Q: The target is PTS sugar transporter subunit IIB from Bacillota: MKILLVCAGGMSTSILMNKMKKYWASIEVPLDVEAVGLAEYNEHYQDFDVILIGPQVSYRQSMIEKETGKPCAAINSTDYALGNCDRIYEQVKTLYEEMENA

The starting design is a 91-residue minibinder: NNYVSEKFKEGMRQLGMVIMEMAEGVKEEEKKEDKKEQKKVRKDAEKDMQKQLIEFLKFMGNKKAFDNFLDELAKKLGIDKVVEKVKKKAN

The predicted pose of the binder on its target:
């Protein structure tokens, strides 16, 4: 799975990415995930299949969808805060299904 | 023993970081836009903050502990109106 995480950066982003890497490894699914900010995603999105949007920047979801044309989902802030990677994984699966049906 | 309490304490800390990062990002975006767009961006972000806070409270289920967390957010970030609306809807 190739996922671009658009977020504000900082410690909360690093914590989530580490939890995602652990969860994907535990279910034996290959993960390539990179985190970028609002100033950078336009330079990076083409190398990725789907976009996850951090709750810190979820108010910009429509702009990111329009500019990239990629499947996007905003991570629920409760799942983000609690590290519910099983639920985040289901969001990613839904994005891949949308990409395949498009 | 309160294992649920430890998980929810860490969850509240992470949520507080999310709300703080959102408030800071809105301030940065307001520097780039006209007054009408500044008001729209702030309004959209404040609605999103309310939604996020209410969803966490529903999951957590401990209103008293969450009210204390909300009071700290209001002091720290100056989002008193958002906090008041969340408290109203939580009753």
């Amino acid at each position: 799975m190739k996922i671009l995480l658009v977020c504000a950066g900082g410690m909360s982003t690093s914590i989530l990415m580490n939890k995602m890497k652990k969860y994907w490894a535990s279910i034996e699914v290959p993960l390539d995930v990179e985190a970028v900010g609002l100033a950078e995603y336009n330079e990076h999105y083409q190398d990725f299949d789907v976009i996850l949007i951090g709750p810190q920047v979820s108010y910009r979801q429509s702009m990111i969808e329009k500019e990239t044309g990629k499947p996007c989902a905003a991570i629920n802030s409760t799942d983000y805060a609690l590290g519910n990677c099983d639920r985040i994984y289901e969001q990613v699966k839904t994005l891949y299904e949308e990409m395949e049906n498009a | 023993n309160n294992y649920v309490s430890e998980k929810f304490k860490e969850g509240m800390r992470q949520l507080g970081m999310v709300i703080m990062e959102m408030a800071e990002g809105v301030k940065e975006e307001e520097k780039k836009e006209d007054k009408k767009e500044q008001k729209k961006v702030r309004k959209d972000a404040e609605k999103d903050m309310q939604k996020q806070l209410i969803e966490f409270l529903k999951f957590m289920g401990n209103k008293k502990a969450f009210d204390n967390f909300l009071d700290e957010l209001a002091k720290k970030l100056g989002i008193d109106k958002v906090v008041e609306k969340v408290k109203k809807k939580a009753n």

How does it sit on the target?

A: All structures and outcomes here are computed rather than measured. The binder presents two helices. On the first, Val18 lies against the target's Pro55, Gln56 and Tyr80, Glu21 hydrogen-bonds to the target's Ser12 and Gln56, and Met22, Val26 and Glu29 gather around the target's Tyr59. On the second, Asp48 and Gln52 hydrogen-bond to a target loop, while Phe56 and Phe59 rest on the target's Thr78 and Leu82. Each step alters the best binder so far, called the parent.

Q: Characterise the binding outcome of glutamate in place of Val18.

A: Greatly impaired binding is predicted. Valine fits against the target's Pro55, Gln56 and Tyr80, whereas the glutamate variant cannot be placed with confidence. Burying a charge against proline and tyrosine rings is probably costly.

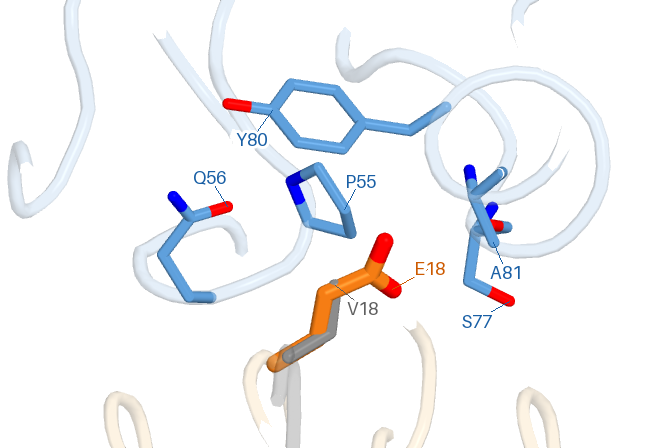
Glutamate (orange) in place of the binder's Val18 (gray), with target Pro55, Gln56, Ser77, Tyr80 and Ala81 in blue. Throughout, dashed lines are the polar contacts of just the one model drawn; some don't hold up in repeat predictions, and the text doesn't count them.

Q: True or false: relative to the parent, tyrosine in place of Phe56 would favor binding.

A: False; it is predicted to disfavor binding. The phenylalanine ring lies on the target's Thr78 and Leu82. Tyrosine adds only a hydroxyl, which may be too polar or bulky here, though the variant has no reliable pose to confirm that.

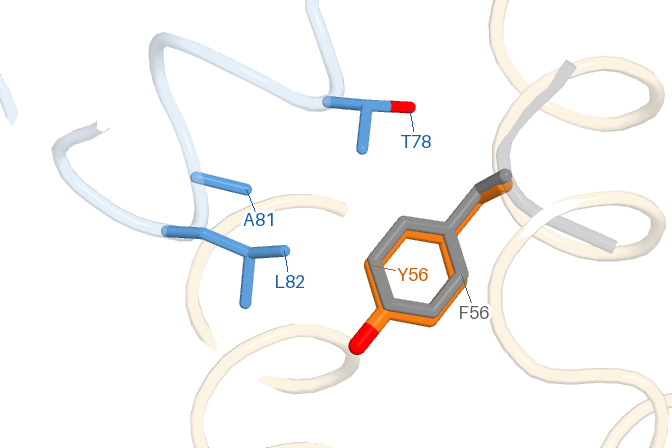
Tyrosine in place of Phe56, beside target Thr78, Ala81 and Leu82.

Q: Tell me whether isoleucine in place of Phe56 leaves binding better or worse than the parent's.

A: Far worse, in the prediction, and again the pose is uncertain. Isoleucine is hydrophobic, but its shorter, branched shape presumably cannot cover the target's Thr78 and Leu82 as the flat ring does.

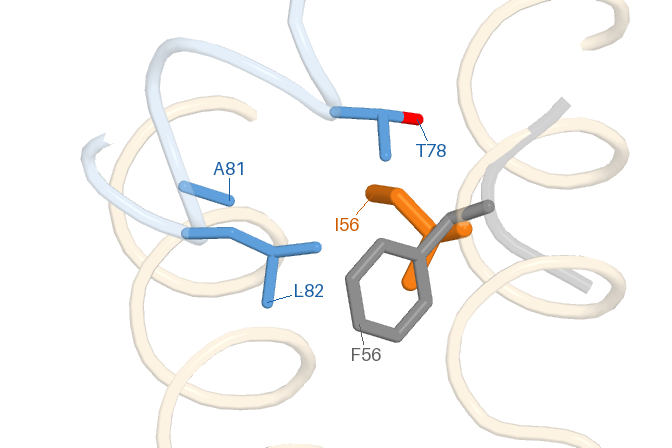
Isoleucine in place of Phe56, laid onto the parent's pose, with target Thr78, Ala81 and Leu82.

Q: Tighter or looser binding with glutamate in place of Asp48?

A: Tighter, as modelled. Aspartate hydrogen-bonds to the target's Ser58. Glutamate keeps that bond and, being one carbon longer, also leans on the target's Tyr59. That reach may explain the gain, even though the binder's Glu21 loses its bond to target Gln56. This variant becomes the parent.

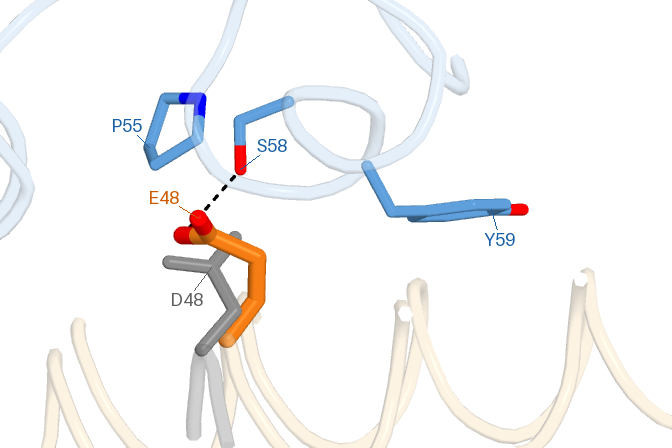
Glutamate in place of Asp48, near target Pro55, Ser58 and Tyr59.

Q: How would phenylalanine in place of Asp44 change the interaction?

A: It is expected to weaken it greatly. Asp44, on the second helix, only grazes the target's Tyr59, and no dependable pose emerges with phenylalanine. So slight an original contact does not explain so large a loss.

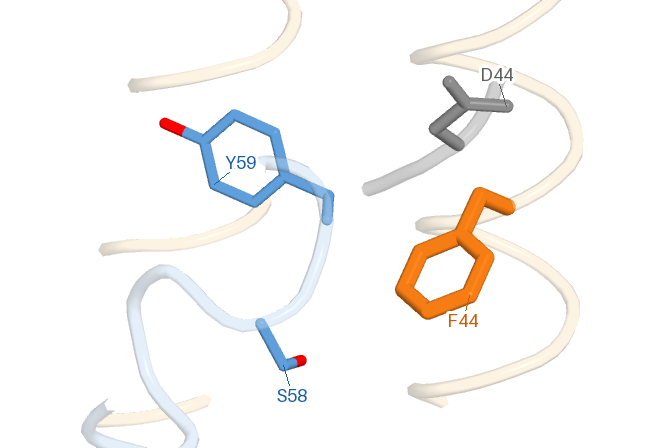
Phenylalanine in place of Asp44, with target Ser58 and Tyr59.

Q: What is the binding outcome of isoleucine in place of Gln52?

A: Impaired binding is predicted. In this parent, glutamine hydrogen-bonds to the target's Ser58 and Pro55 backbone and touches its Ser77. Isoleucine has no polar group and keeps only the Ser77 contact. A new contact between the binder's Leu15 and target Ala81 apparently fails to compensate here.

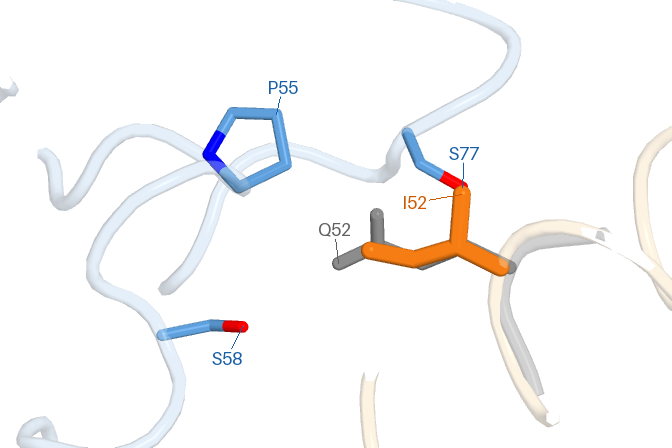
Isoleucine in place of Gln52, facing target Pro55, Ser58 and Ser77.

Q: True or false: leucine in place of Glu55 would favor binding.

A: False; it is predicted to disfavor binding strongly. This second-helix glutamate hydrogen-bonds to the target's Asn76, which leucine merely touches. Among other shifts, the binder's Gln52 moves its bonding from the target's Pro55 backbone to Ser77, and the binder's Val18 and Glu48 lose contact with target Gln56 and Tyr59, respectively. The damage may lie in this wider rearrangement.

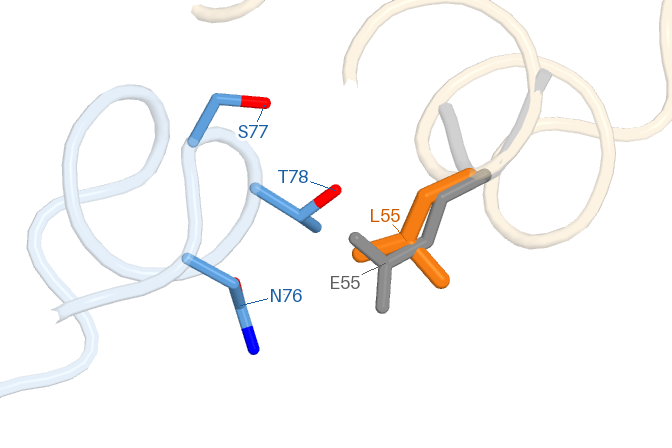
Leucine in place of Glu55, alongside target Asn76, Ser77 and Thr78.

Q: Does methionine in place of Gln14 leave binding better or worse?

A: Better, by prediction. From the first helix, glutamine meets only the target's Ala81, while methionine also reaches its Ser12, Ile15 and Tyr80. A flexible, nonpolar chain seems to suit this largely hydrophobic patch. The binder's Glu21 also regains its bond to target Gln56. Met14 joins Glu48 in the parent.

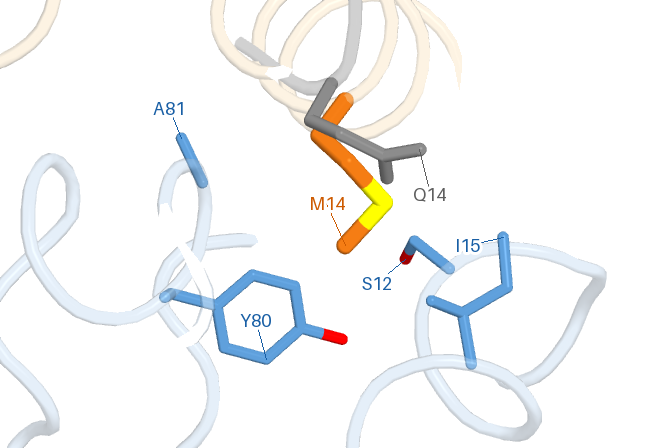
Methionine in place of Gln14, among target Ser12, Ile15, Tyr80 and Ala81.

Q: Tighter or looser with tryptophan in place of Glu29?

A: Neither, really, as computed. Glutamate touches and hydrogen-bonds to the target's Tyr59 and forms a salt bridge with its Arg60. Tryptophan instead lies against that arginine, and the binder's Val26 leaves the tyrosine. The new packing may offset what is lost. The parent keeps Glu29.

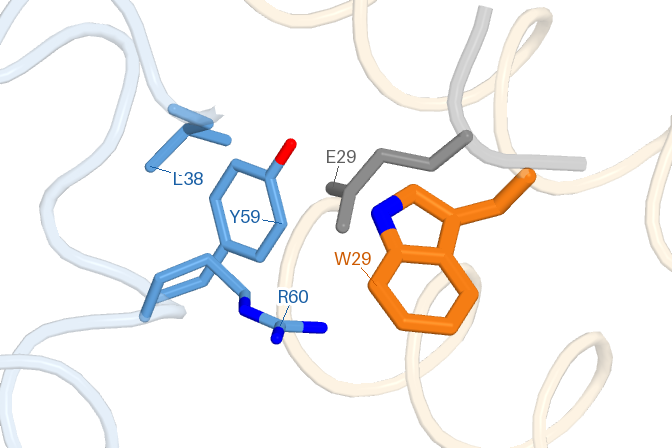
Tryptophan in place of Glu29, near target Leu38, Tyr59 and Arg60.

Q: How would glutamate in place of Lys7 change the interaction?

A: It likely wouldn't change it, according to the prediction. Lysine, early in the first helix, rests on the target's Leu82, which glutamate scarcely reaches. Neither that contact nor the charge seems to matter much, and Lys7 stays.

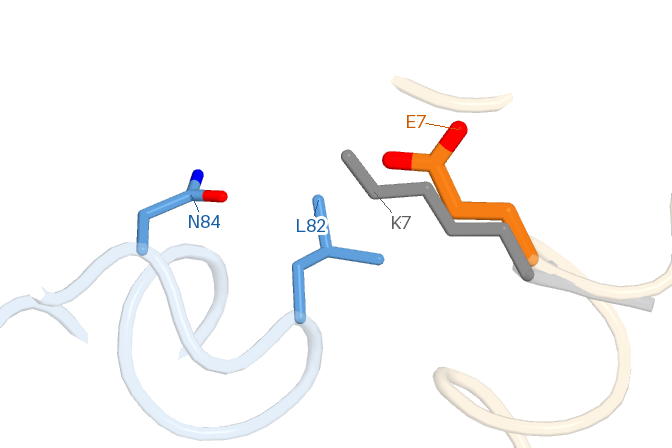
Glutamate in place of Lys7, with target Leu82 and Asn84.

Q: Characterise the outcome of glutamate in place of Ala45.

A: Predicted binding is severely impaired. This small second-helix residue sits against the target's Tyr59. Glutamate finds no stable contact, and the binder's Glu48 also comes off that ring. There is probably little room for a long, charged side chain.

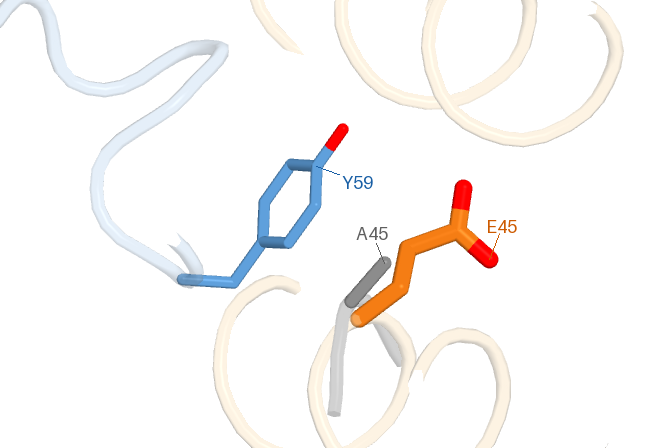
Glutamate in place of Ala45, beside target Tyr59.

Q: True or false: isoleucine in place of Ala45 would favor binding.

A: False; it is expected to disfavor it. Isoleucine still meets the target's Tyr59, but the binder's Met22 and Val26 lose that ring and its Glu29 loses the hydrogen bond to it. The binder's Lys32 also approaches the like-charged target Arg60. Taken with the glutamate result, this suggests that bulk hurts here and charge adds to the cost.

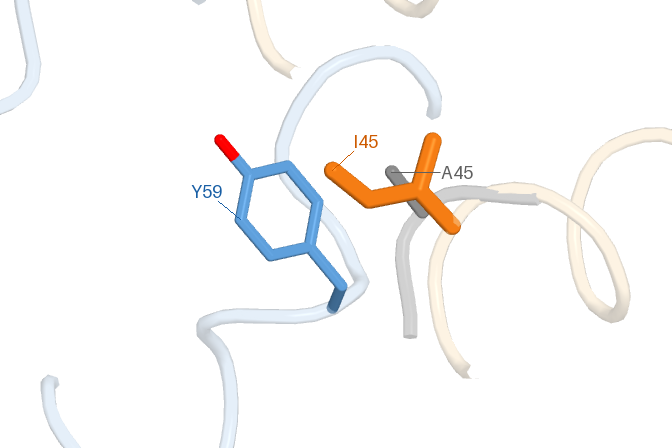
Isoleucine in place of Ala45, next to target Tyr59.

Q: Tell me whether alanine in place of the binder's Phe59 leaves binding better or worse.

A: Better, as modelled. Phenylalanine covers the target's Thr78 and Leu82, while alanine just brushes Thr78. Elsewhere, the binder's Lys7 gains a hydrogen bond to target Asn84, its Glu29 meets target Leu38, and its Glu55 loses the bond to target Asn76. Removing the ring may let the helices settle differently, but the contacts give no clear explanation. Ala59 is carried forward.

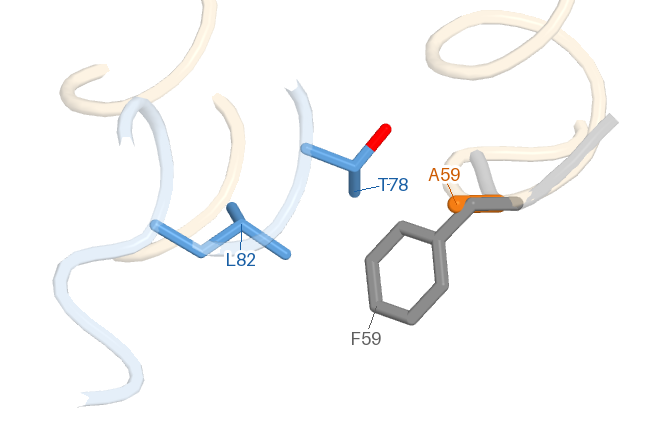
Alanine in place of Phe59, opposite target Thr78 and Leu82.

Q: On this new parent, tighter or looser with isoleucine in place of Gln52?

A: Neither, really, in this prediction. As before, isoleucine keeps the target's Ser77 but gives up the bonds to its Pro55 and Ser58, and the binder's Leu15 reaches target Ala81. The binder's Glu21 also loses its bond to the target's Met11 backbone. The same substitution was unfavorable earlier, so the value of glutamine's bonds seems to depend on the surrounding design. Gln52 stays.

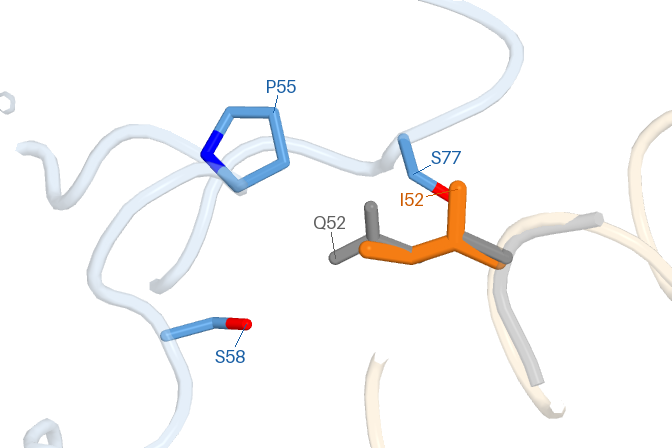
Isoleucine in place of Gln52, with target Pro55, Ser58 and Ser77.

Q: How would isoleucine in place of Met22 change the interaction?

A: It is predicted to weaken it. Both side chains contact the target's Gln56 and Tyr59. With isoleucine, however, the binder's Glu21 loses its bond to the target's Met11 backbone, and the binder's Glu29 and Glu48 come away from target Leu38 and Tyr59, respectively. The stiffer, branched residue may nudge its neighbors out of position.

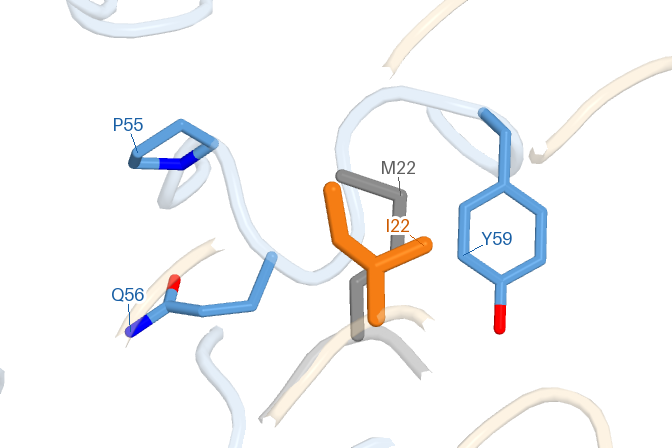
Isoleucine in place of Met22, near target Pro55, Gln56 and Tyr59.

Q: What is the binding outcome of phenylalanine in place of Glu10?

A: Essentially unchanged binding is predicted. This first-helix position trades a salt bridge with the target's Lys19 for packing against that lysine and target Ile15. Some contacts elsewhere lapse, including that of the binder's Met17 with the same isoleucine. Gains and losses appear to cancel, and Glu10 remains.

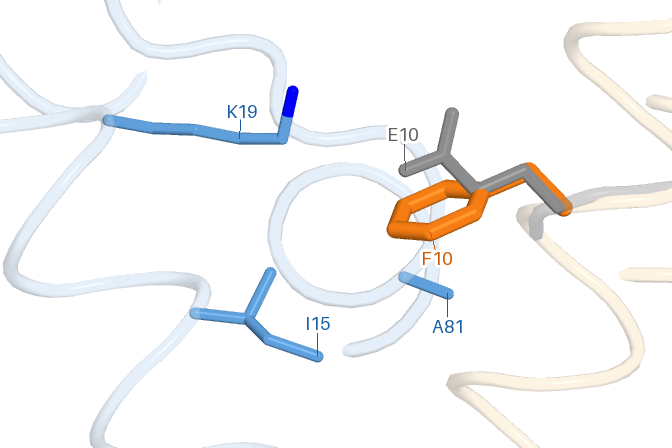
Phenylalanine in place of Glu10, with target Ile15, Lys19 and Ala81.

Q: True or false: isoleucine in place of Val26 would favor binding.

A: False; predicted binding is about the same. Valine rests on the target's Tyr59, whereas isoleucine only skims it, and the binder's Met17 loses target Ile15. Close packing at this position seems dispensable. The parent keeps valine.

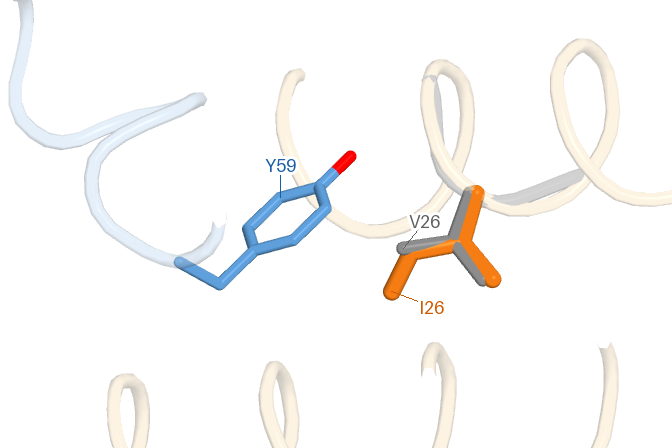
Isoleucine in place of Val26, beside target Tyr59.

Q: Does tryptophan in place of Gln52 leave binding better or worse?

A: Far worse, as computed. Tryptophan still touches the target's Pro55 and Ser77, but the hydrogen bonds to its Pro55 backbone and Ser58 vanish. The binder's Met17, Glu21 and Glu29 also lose contacts, although its Glu55 bonds again to target Asn76. Isoleucine forfeits the same glutamine bonds on this parent without evident cost, so tryptophan's bulk is the likelier cause.

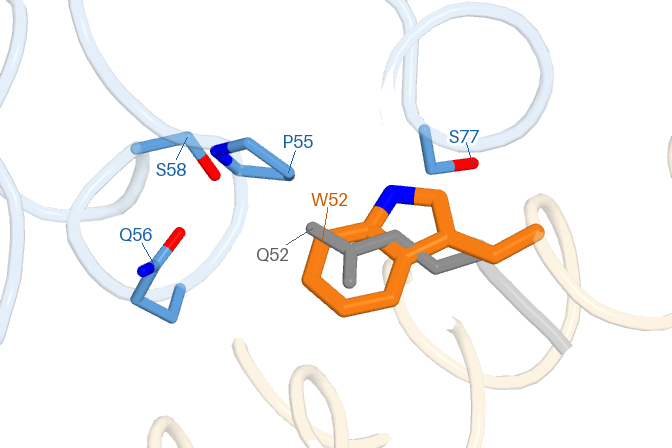
Tryptophan in place of Gln52, among target Pro55, Gln56, Ser58 and Ser77.

Q: Which design comes out best overall?

A: The one with methionine in place of Gln14, glutamate in place of Asp48 and alanine in place of Phe59. It is predicted to bind far better than the start, with a confidently modelled interface. Its sequence is: NNYVSEKFKEGMRMLGMVIMEMAEGVKEEEKKEDKKEQKKVRKDAEKEMQKQLIEFLKAMGNKKAFDNFLDELAKKLGIDKVVEKVKKKAN

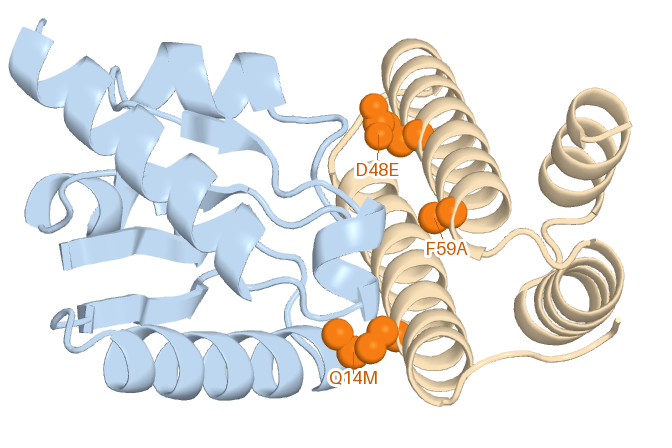
The whole final complex, with the target pale blue, the binder pale orange and the side chains that differ from the start as orange spheres.

Q: What does this target want from a binder?

A: The predictions favor nonpolar side chains of the right shape around the target's Tyr80, Ala81 and Leu82: a flexible methionine at binder position 14, a compact valine at 18 and phenylalanine at 56, where neither tyrosine nor isoleucine serves as well. At nearby binder position 59, alanine is preferred to another phenylalanine, so more direct contact is not always an advantage.

Around the target loop from Pro55 to Tyr59, they favor the binder's pliable Met22, small Ala45 and Glu48, which is long enough both to hydrogen-bond and to pack. The binder's Glu21 and Gln52 supply further hydrogen bonds, though the former is never varied and the latter's importance depends on context. Binder positions 7, 10, 26 and 29 tolerate the substitutions tried.

The predictions argue against a negative charge at binder position 18, larger residues at 45, big rings at 44 or 52, isoleucine at 22 and leucine in place of Glu55.